# Editing a minibinder against a putative enzyme related to lactoylglutathione lyase

Our target is a putative enzyme related to lactoylglutathione lyase, possibly a single domain of it: MKIIRRITVFDAADVERESSFWAGLLGGTVHRDDDWHSIVVDGEWIMGVQQAPNHVPPQWPDGPQQQQVHLDLHVDDLEAAGRRALEFGGRQLQSVRAPADNPDGDERFAVWASPAGHPFCFGSH

Our starting minibinder has 74 residues: GVAFTKIAMFRLGDYVQVAVRKFYEVGPGQYRAEVTPREYPVSDLDRFLADIAPLVSDEELARQRRKFEALAAQ

This is the structural model for those sequences.
Amino acid sequence: MKIIRRITVFDAADVERESSFWAGLLGGTVHRDDDWHSIVVDGEWIMGVQQAPNHVPPQWPDGPQQQQVHLDLHVDDLEAAGRRALEFGGRQLQSVRAPADNPDGDERFAVWASPAGHPFCFGSH
Amino acid sequence: GVAFTKIAMFRLGDYVQVAVRKFYEVGPGQYRAEVTPREYPVSDLDRFLADIAPLVSDEELARQRRKFEALAAQ
């Protein structure tokens, strides 16, 4: 098997807010076509946002739906990443902390949500 | 089966990038979408049209042809 392309697709009721968030956060561009937006970062098509008018935002961590999949974005500055996420309409779900299995190490992470409510992480060390 | 198909496209370099979005009804007014990414050289309108023709109406095919041609001319 040869994988020709991998793109991450997010469902959102408000496609514009969601695609603008991911493009803004990642420093990419949005290509808009009706109820589908494509996101290009560094010349690569990496994401799509698809309109789902009945989308119910996930509630993390204690919602009726368990988290299934999320992005884990490793960054050089968690505070700067957080300010950028806020700028483009993200919301923090969990403040910066060390992983429970290595509390004395240098690794830190925080949990955030996109405008559509999709949980994702910033991580650093 | 497939209830309807939508096509989205944009140009990246010498290729038209295409999302073929097939919609399956899972309840009244509720759909699950299956997304297939494809790419076509900007010179390959004929292959794009051949691939898409069985998936969409003649009216939609004509609209998508015009979009592809506009992207190819950039």

Every structure and outcome here is predicted by a model rather than measured, so real binding may differ.

## Step 1: M9S/R63K

We begin with M9S/R63K, which ties with the starting design by the score and is not kept. Position 9, on the binder's first strand, hydrogen-bonds to target D33 through its backbone, which serine can also do. On the second helix, lysine loses arginine's salt bridge to target D34, at no evident net cost.

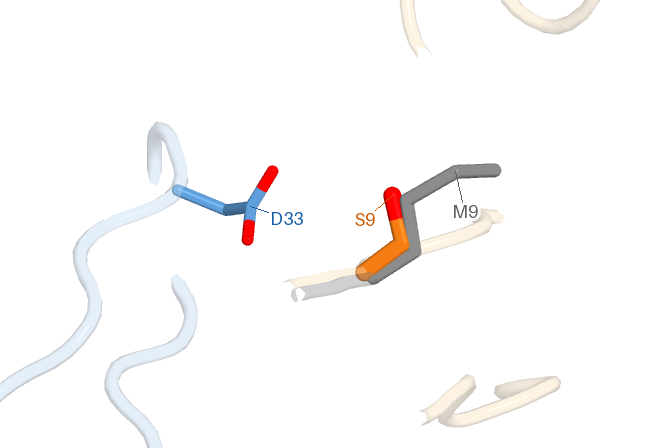
M9S beside target D33, with the old side chain gray, the new one orange and the target blue. In every panel, a dashed line is a polar contact in that particular model; the text counts only contacts that most of the models share.

## Step 2: F10T/R21W/P37M

F10T/R21W/P37M is far inferior by the score, and we drop it. Originally, F10 lies against target H31, S38, V40 and W45; R21 meets target D35, W36 and Q50; and P37 rests on target R5 and W45. The variant cannot be placed reliably. Losing an aromatic ring or a salt bridge could hurt, but we cannot separate the edits.

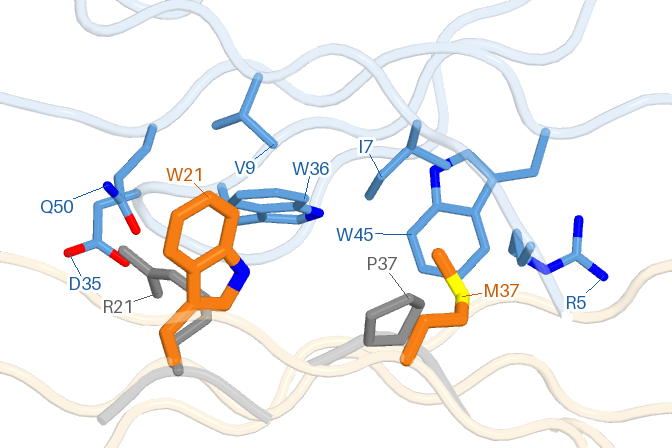
R21W/P37M overlaid on the earlier design's pose, near target R5, D35, W36, W45 and Q50.

## Step 3: A8I

By the score, A8I alone is far inferior. The first strand's alanine nestles against target D33 and W36, whereas isoleucine leaves the binder's placement uncertain. There is probably too little room for a branched side chain, and alanine stays.

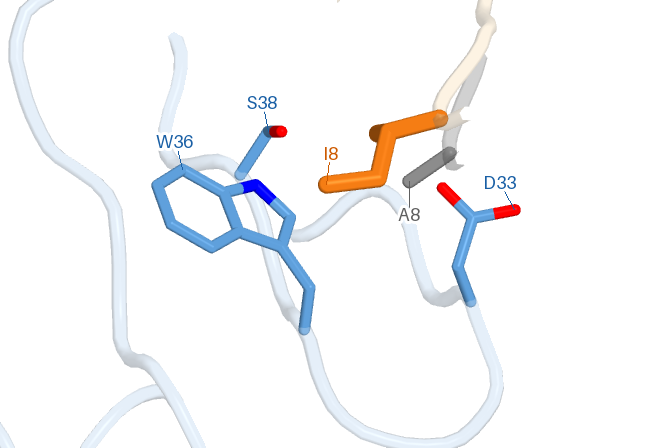
A8I with target D33, W36 and S38.

## Step 4: V35I

V35I, on the third strand, leaves the score about level. Both side chains contact target W36, so the extra carbon seems to add little. We stay with the starting design.

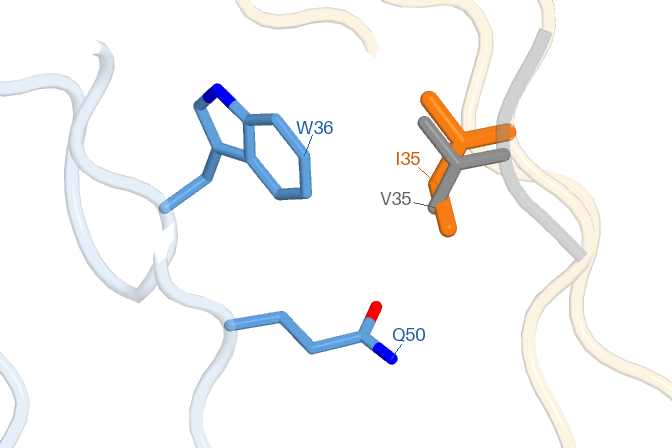
V35I with target W36 and Q50.

## Step 5: M9Y/Q17K/A33Y

Next comes M9Y/Q17K/A33Y, far inferior by the score and discarded. Beforehand, M9 bonds to target D33, A33 grazes target Q50, and Q17 touches target W45 while hydrogen-bonding to target R5. Lysine might repel that arginine, or the tyrosines might crowd their surroundings, but we have no dependable complex to check.

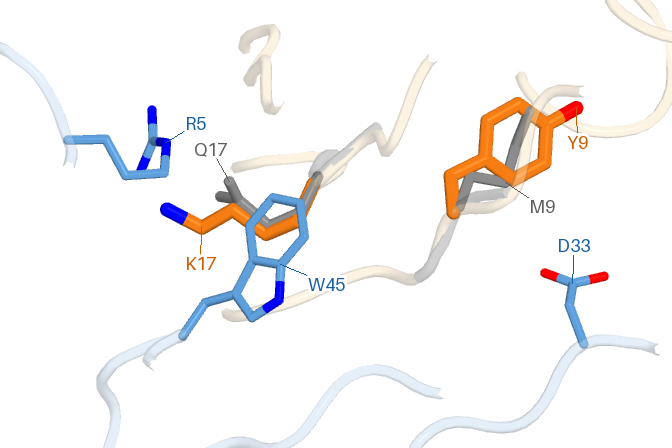
Q17K/M9Y with target R5, D33 and W45.

## Step 6: Q64R

Q64R is superior by the score and becomes the best design so far. The glutamine, on the second helix, has no stable partner, while arginine forms a salt bridge with target D33. A long, positive side chain appears to suit this acidic stretch of the target.

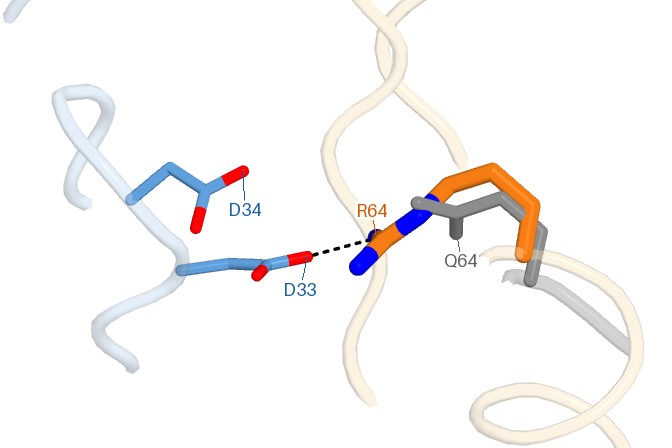
Q64R with target D33 and D34.

## Step 7: A19I

Adding A19I gives a design superior by the score, and we keep it. On the second strand, isoleucine meets target W36 and W45 just as alanine does, presumably covering the rings more fully. That seems to outweigh the loss of Q17's hydrogen bond and P37's contact with target R5, and of V35's contact with target W36.

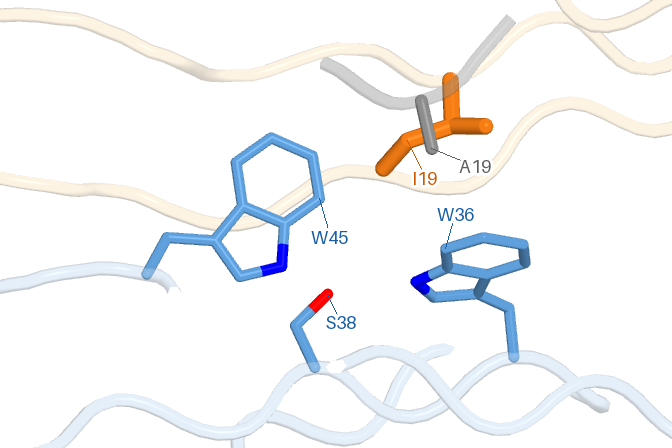
A19I with target W36, S38 and W45.

## Step 8: Q17M/P37L

With Q17M/P37L, the design is superior by the score, and both edits carry forward. Methionine retains glutamine's contact with target W45 and adds target R5. Leucine reaches target I7 and W45, where proline has by now lost steady contact. Better nonpolar packing is a likely reason, though neither edit is tested alone.

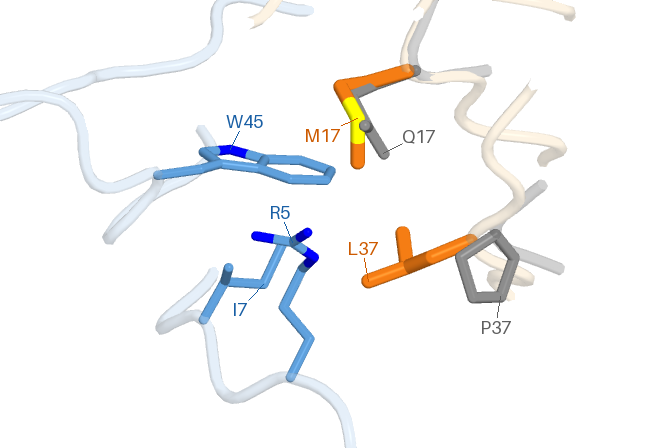
Q17M/P37L with target R5, I7 and W45.

## Step 9: V16I/K22R/A33P

V16I/K22R/A33P scores on a par with the best design so far, which stands. Binder positions 16 and 22 have no lasting target contact before or after, and the new proline only brushes target Q50.

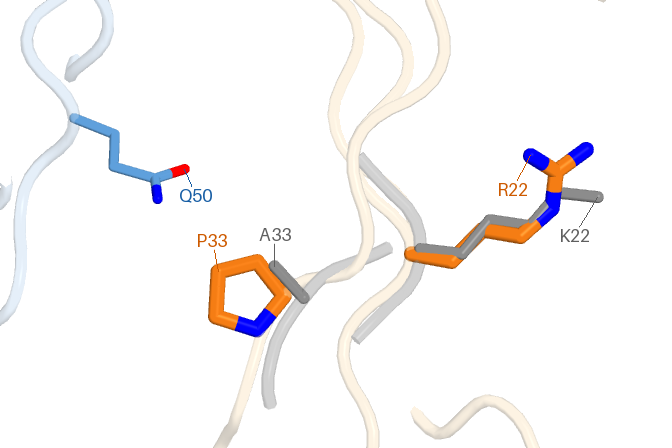
A33P/K22R with target Q50.

## Step 10: I19A/L37P/R64Q

I19A/L37P/R64Q restores three starting residues and is inferior by the score. Alanine offers the target's tryptophans less surface, proline trades target I7 for R5, and glutamine loses the bridge to target D33. Binder R21, V35 and K67 regain contacts, and binder E60 no longer sits close to the like-charged target D34. Apparently this does not compensate, so I19, L37 and R64 remain.

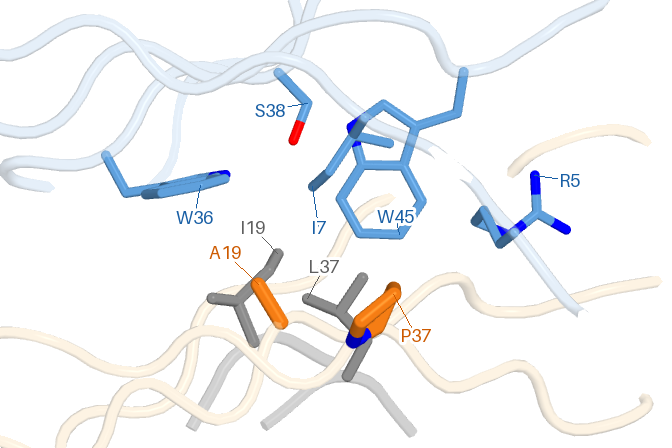
L37P/I19A with target R5, I7, W36 and W45.

## Step 11: K67R

K67R makes no clear difference to the score and is set aside. Lysine now only skims target R32 and D33, while arginine hydrogen-bonds to the former's backbone and forms a salt bridge with the latter. Notice that added contacts need not improve a prediction.

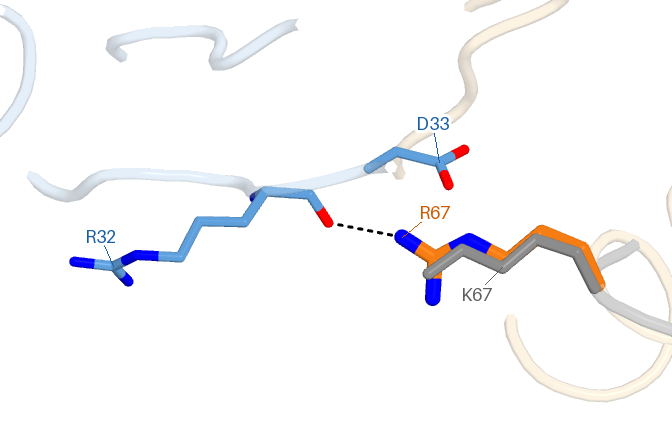
K67R with target R32 and D33.

## Step 12: Y15R/K67R

Y15R/K67R also comes out even by the score. R67 makes the same bonds to target R32 and D33, and binder position 15 has no steady target partner as either residue. We adopt neither edit here.

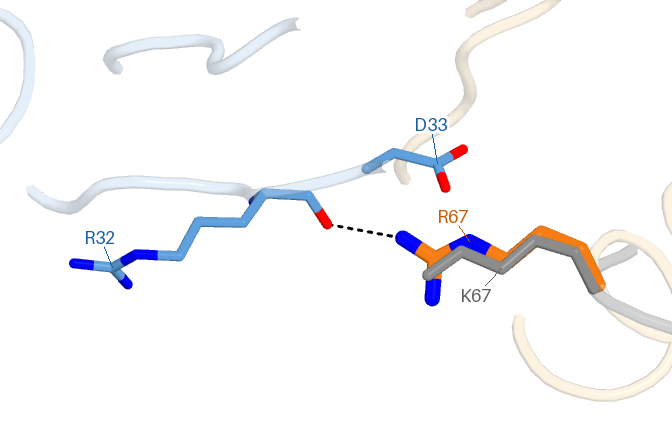
The K67R edit of this pair, beside target R32 and D33.

## Step 13: K6F

K6F proves far inferior by the score. The first strand's lysine forms a salt bridge with target D35, which phenylalanine cannot do, and the variant has no trustworthy placement. This suggests that the charge matters, and we retain lysine.

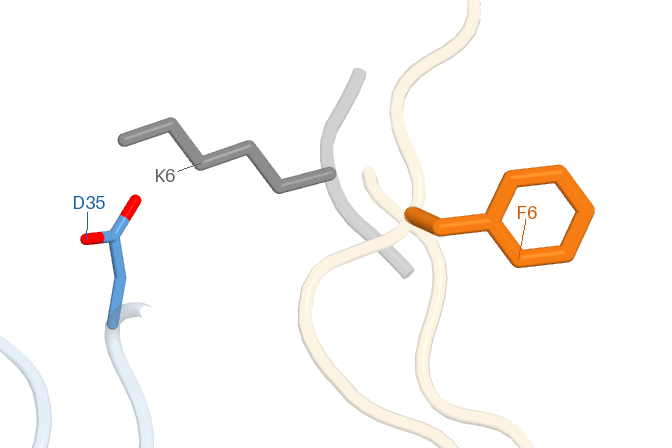
K6F with target D35.

## Step 14: F10M/R11N

By the score, F10M/R11N is far inferior and is dropped. Methionine keeps phenylalanine's contacts with target H31, S38 and W45 and adds V40, while position 11 stays marginal. Elsewhere, binder L37 loses target I7, but binder K6, L12 and K67 gain contacts. These changes do not explain so large a fall; the ring's shape may matter, or R11N may contribute.

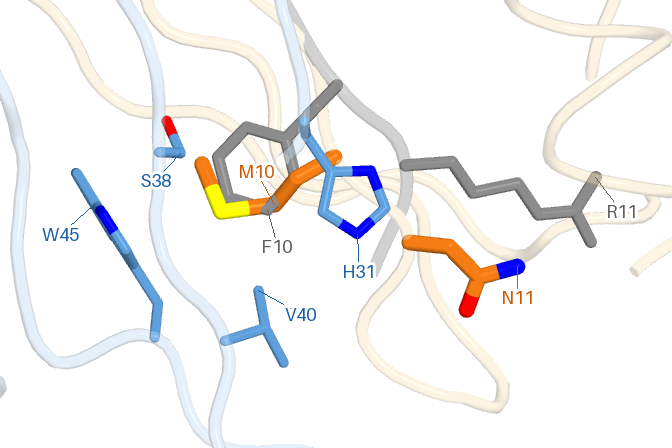
F10M/R11N with target H31, S38, V40 and W45.

## Step 15: L12E/R21K/L37F

L12E/R21K/L37F is far inferior by the score, so we leave it behind. In the best design so far, L12 touches target V40, R21 bridges to target D35, and L37 lies on target I7 and W45. The variant yields no reliable arrangement. A charge beside valine, a shorter basic side chain or a bulky ring could each be responsible.

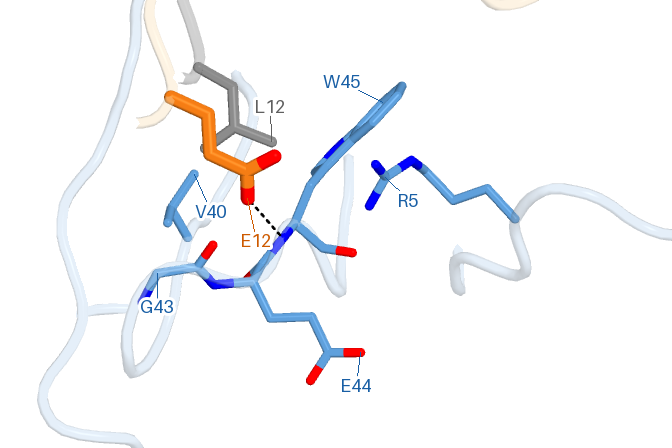
L12E with target R5, V40, E44 and W45.

## Step 16: L12F/R21G/R64E

Now take L12F/R21G/R64E: it too is far inferior by the score and is not kept. It enlarges the residue beside target V40, removes the side chain bridging to target D35, and turns a partner of target D33 negative. Lost charge pairing is plausible, but with three edits and an uncertain pose, that remains an inference.

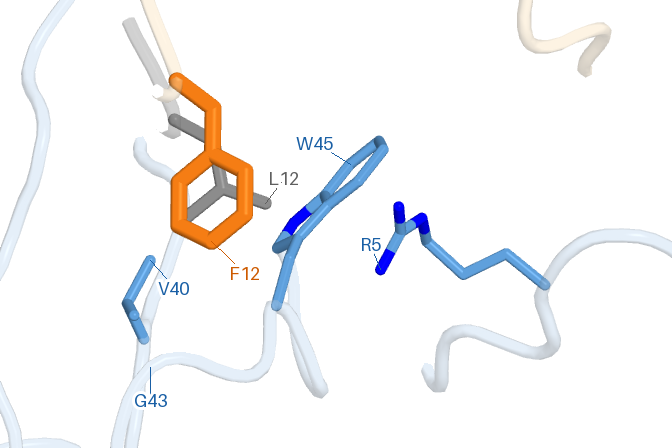
L12F with target R5, V40, G43 and W45.

## Step 17: F10D

On its own, F10D is far inferior by the score. Aspartate touches and hydrogen-bonds to target H31 but gives up target S38 and W45. Although binder V35 and K67 gain contacts, a small charged group seems a poor substitute for a ring on this partly nonpolar patch. Phenylalanine stays.

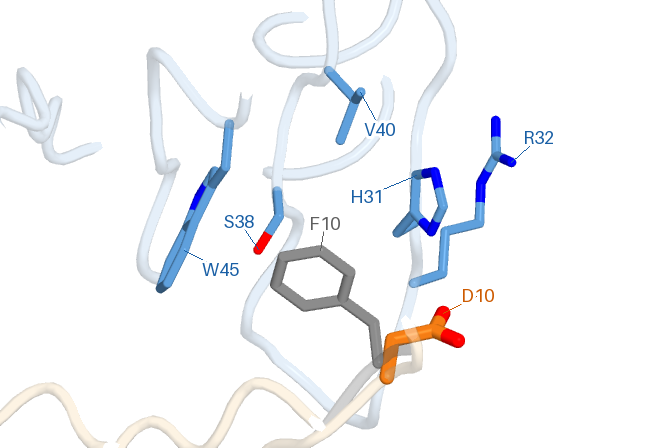
F10D with target H31, S38, V40 and W45.

## Step 18: V35I/R47E/K67R

V35I/R47E/K67R is superior by the score, and we keep all three. Position 35 goes from grazing target Q50 to resting on target W36, and R67 again bonds to target R32 and D33. Position 47, on the first helix, has no steady target contact either way. V35I alone changes little in the starting design, as does K67R alone in step 11, and R47E is never isolated, so we can credit only the combination.

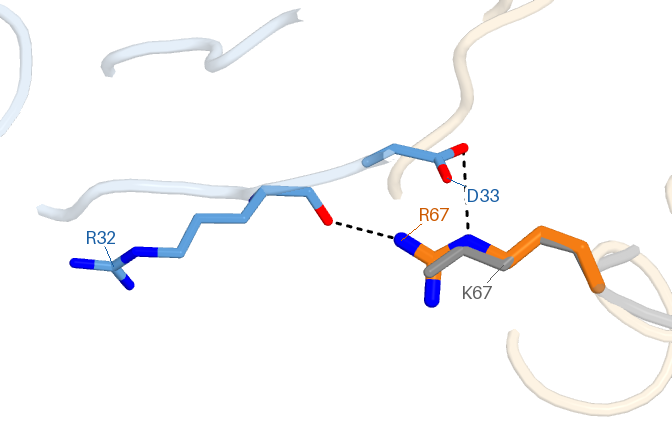
The K67R edit of this trio, beside target R32 and D33.

## Q17M/A19I/V35I/P37L/R47E/Q64R/K67R together

The overall best design is far superior to the start by the score, and its interface is predicted with confidence.

Here is its sequence: GVAFTKIAMFRLGDYVMVIVRKFYEVGPGQYRAEITLREYPVSDLDEFLADIAPLVSDEELARRRRRFEALAAQ

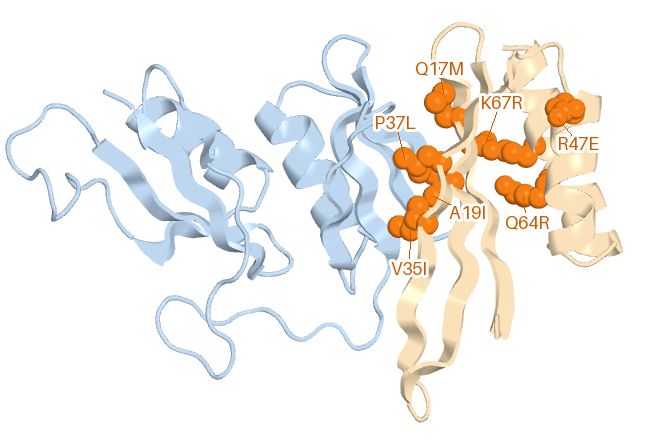
The whole final complex, with the target pale blue, the binder pale orange and side chains that differ from the start as orange spheres.

So what does this target want? The predictions favor a nonpolar strand surface over target W36 and W45, supplied by binder F10, M17, I19, I35 and L37, with L12 against target V40. Size matters by position: isoleucine is preferred to alanine at 19, but alanine to isoleucine at 8. Position 10 fares best as phenylalanine among the residues tried, while position 9 contributes through its backbone.

Around that surface, they favor complementary charges: binder K6 and R21 for target D35, and binder R64 and R67 for target D33. Binder R63 pairs with target D34, though that bridge seems dispensable, and binder E39, never edited, pairs with target R5.

The predictions argue against bulk at position 8, an acid at 10 and an aromatic ring in place of K6. Less directly, since the evidence comes from combined edits, they also discourage replacing R21 or putting a negative charge opposite the target's run of aspartates.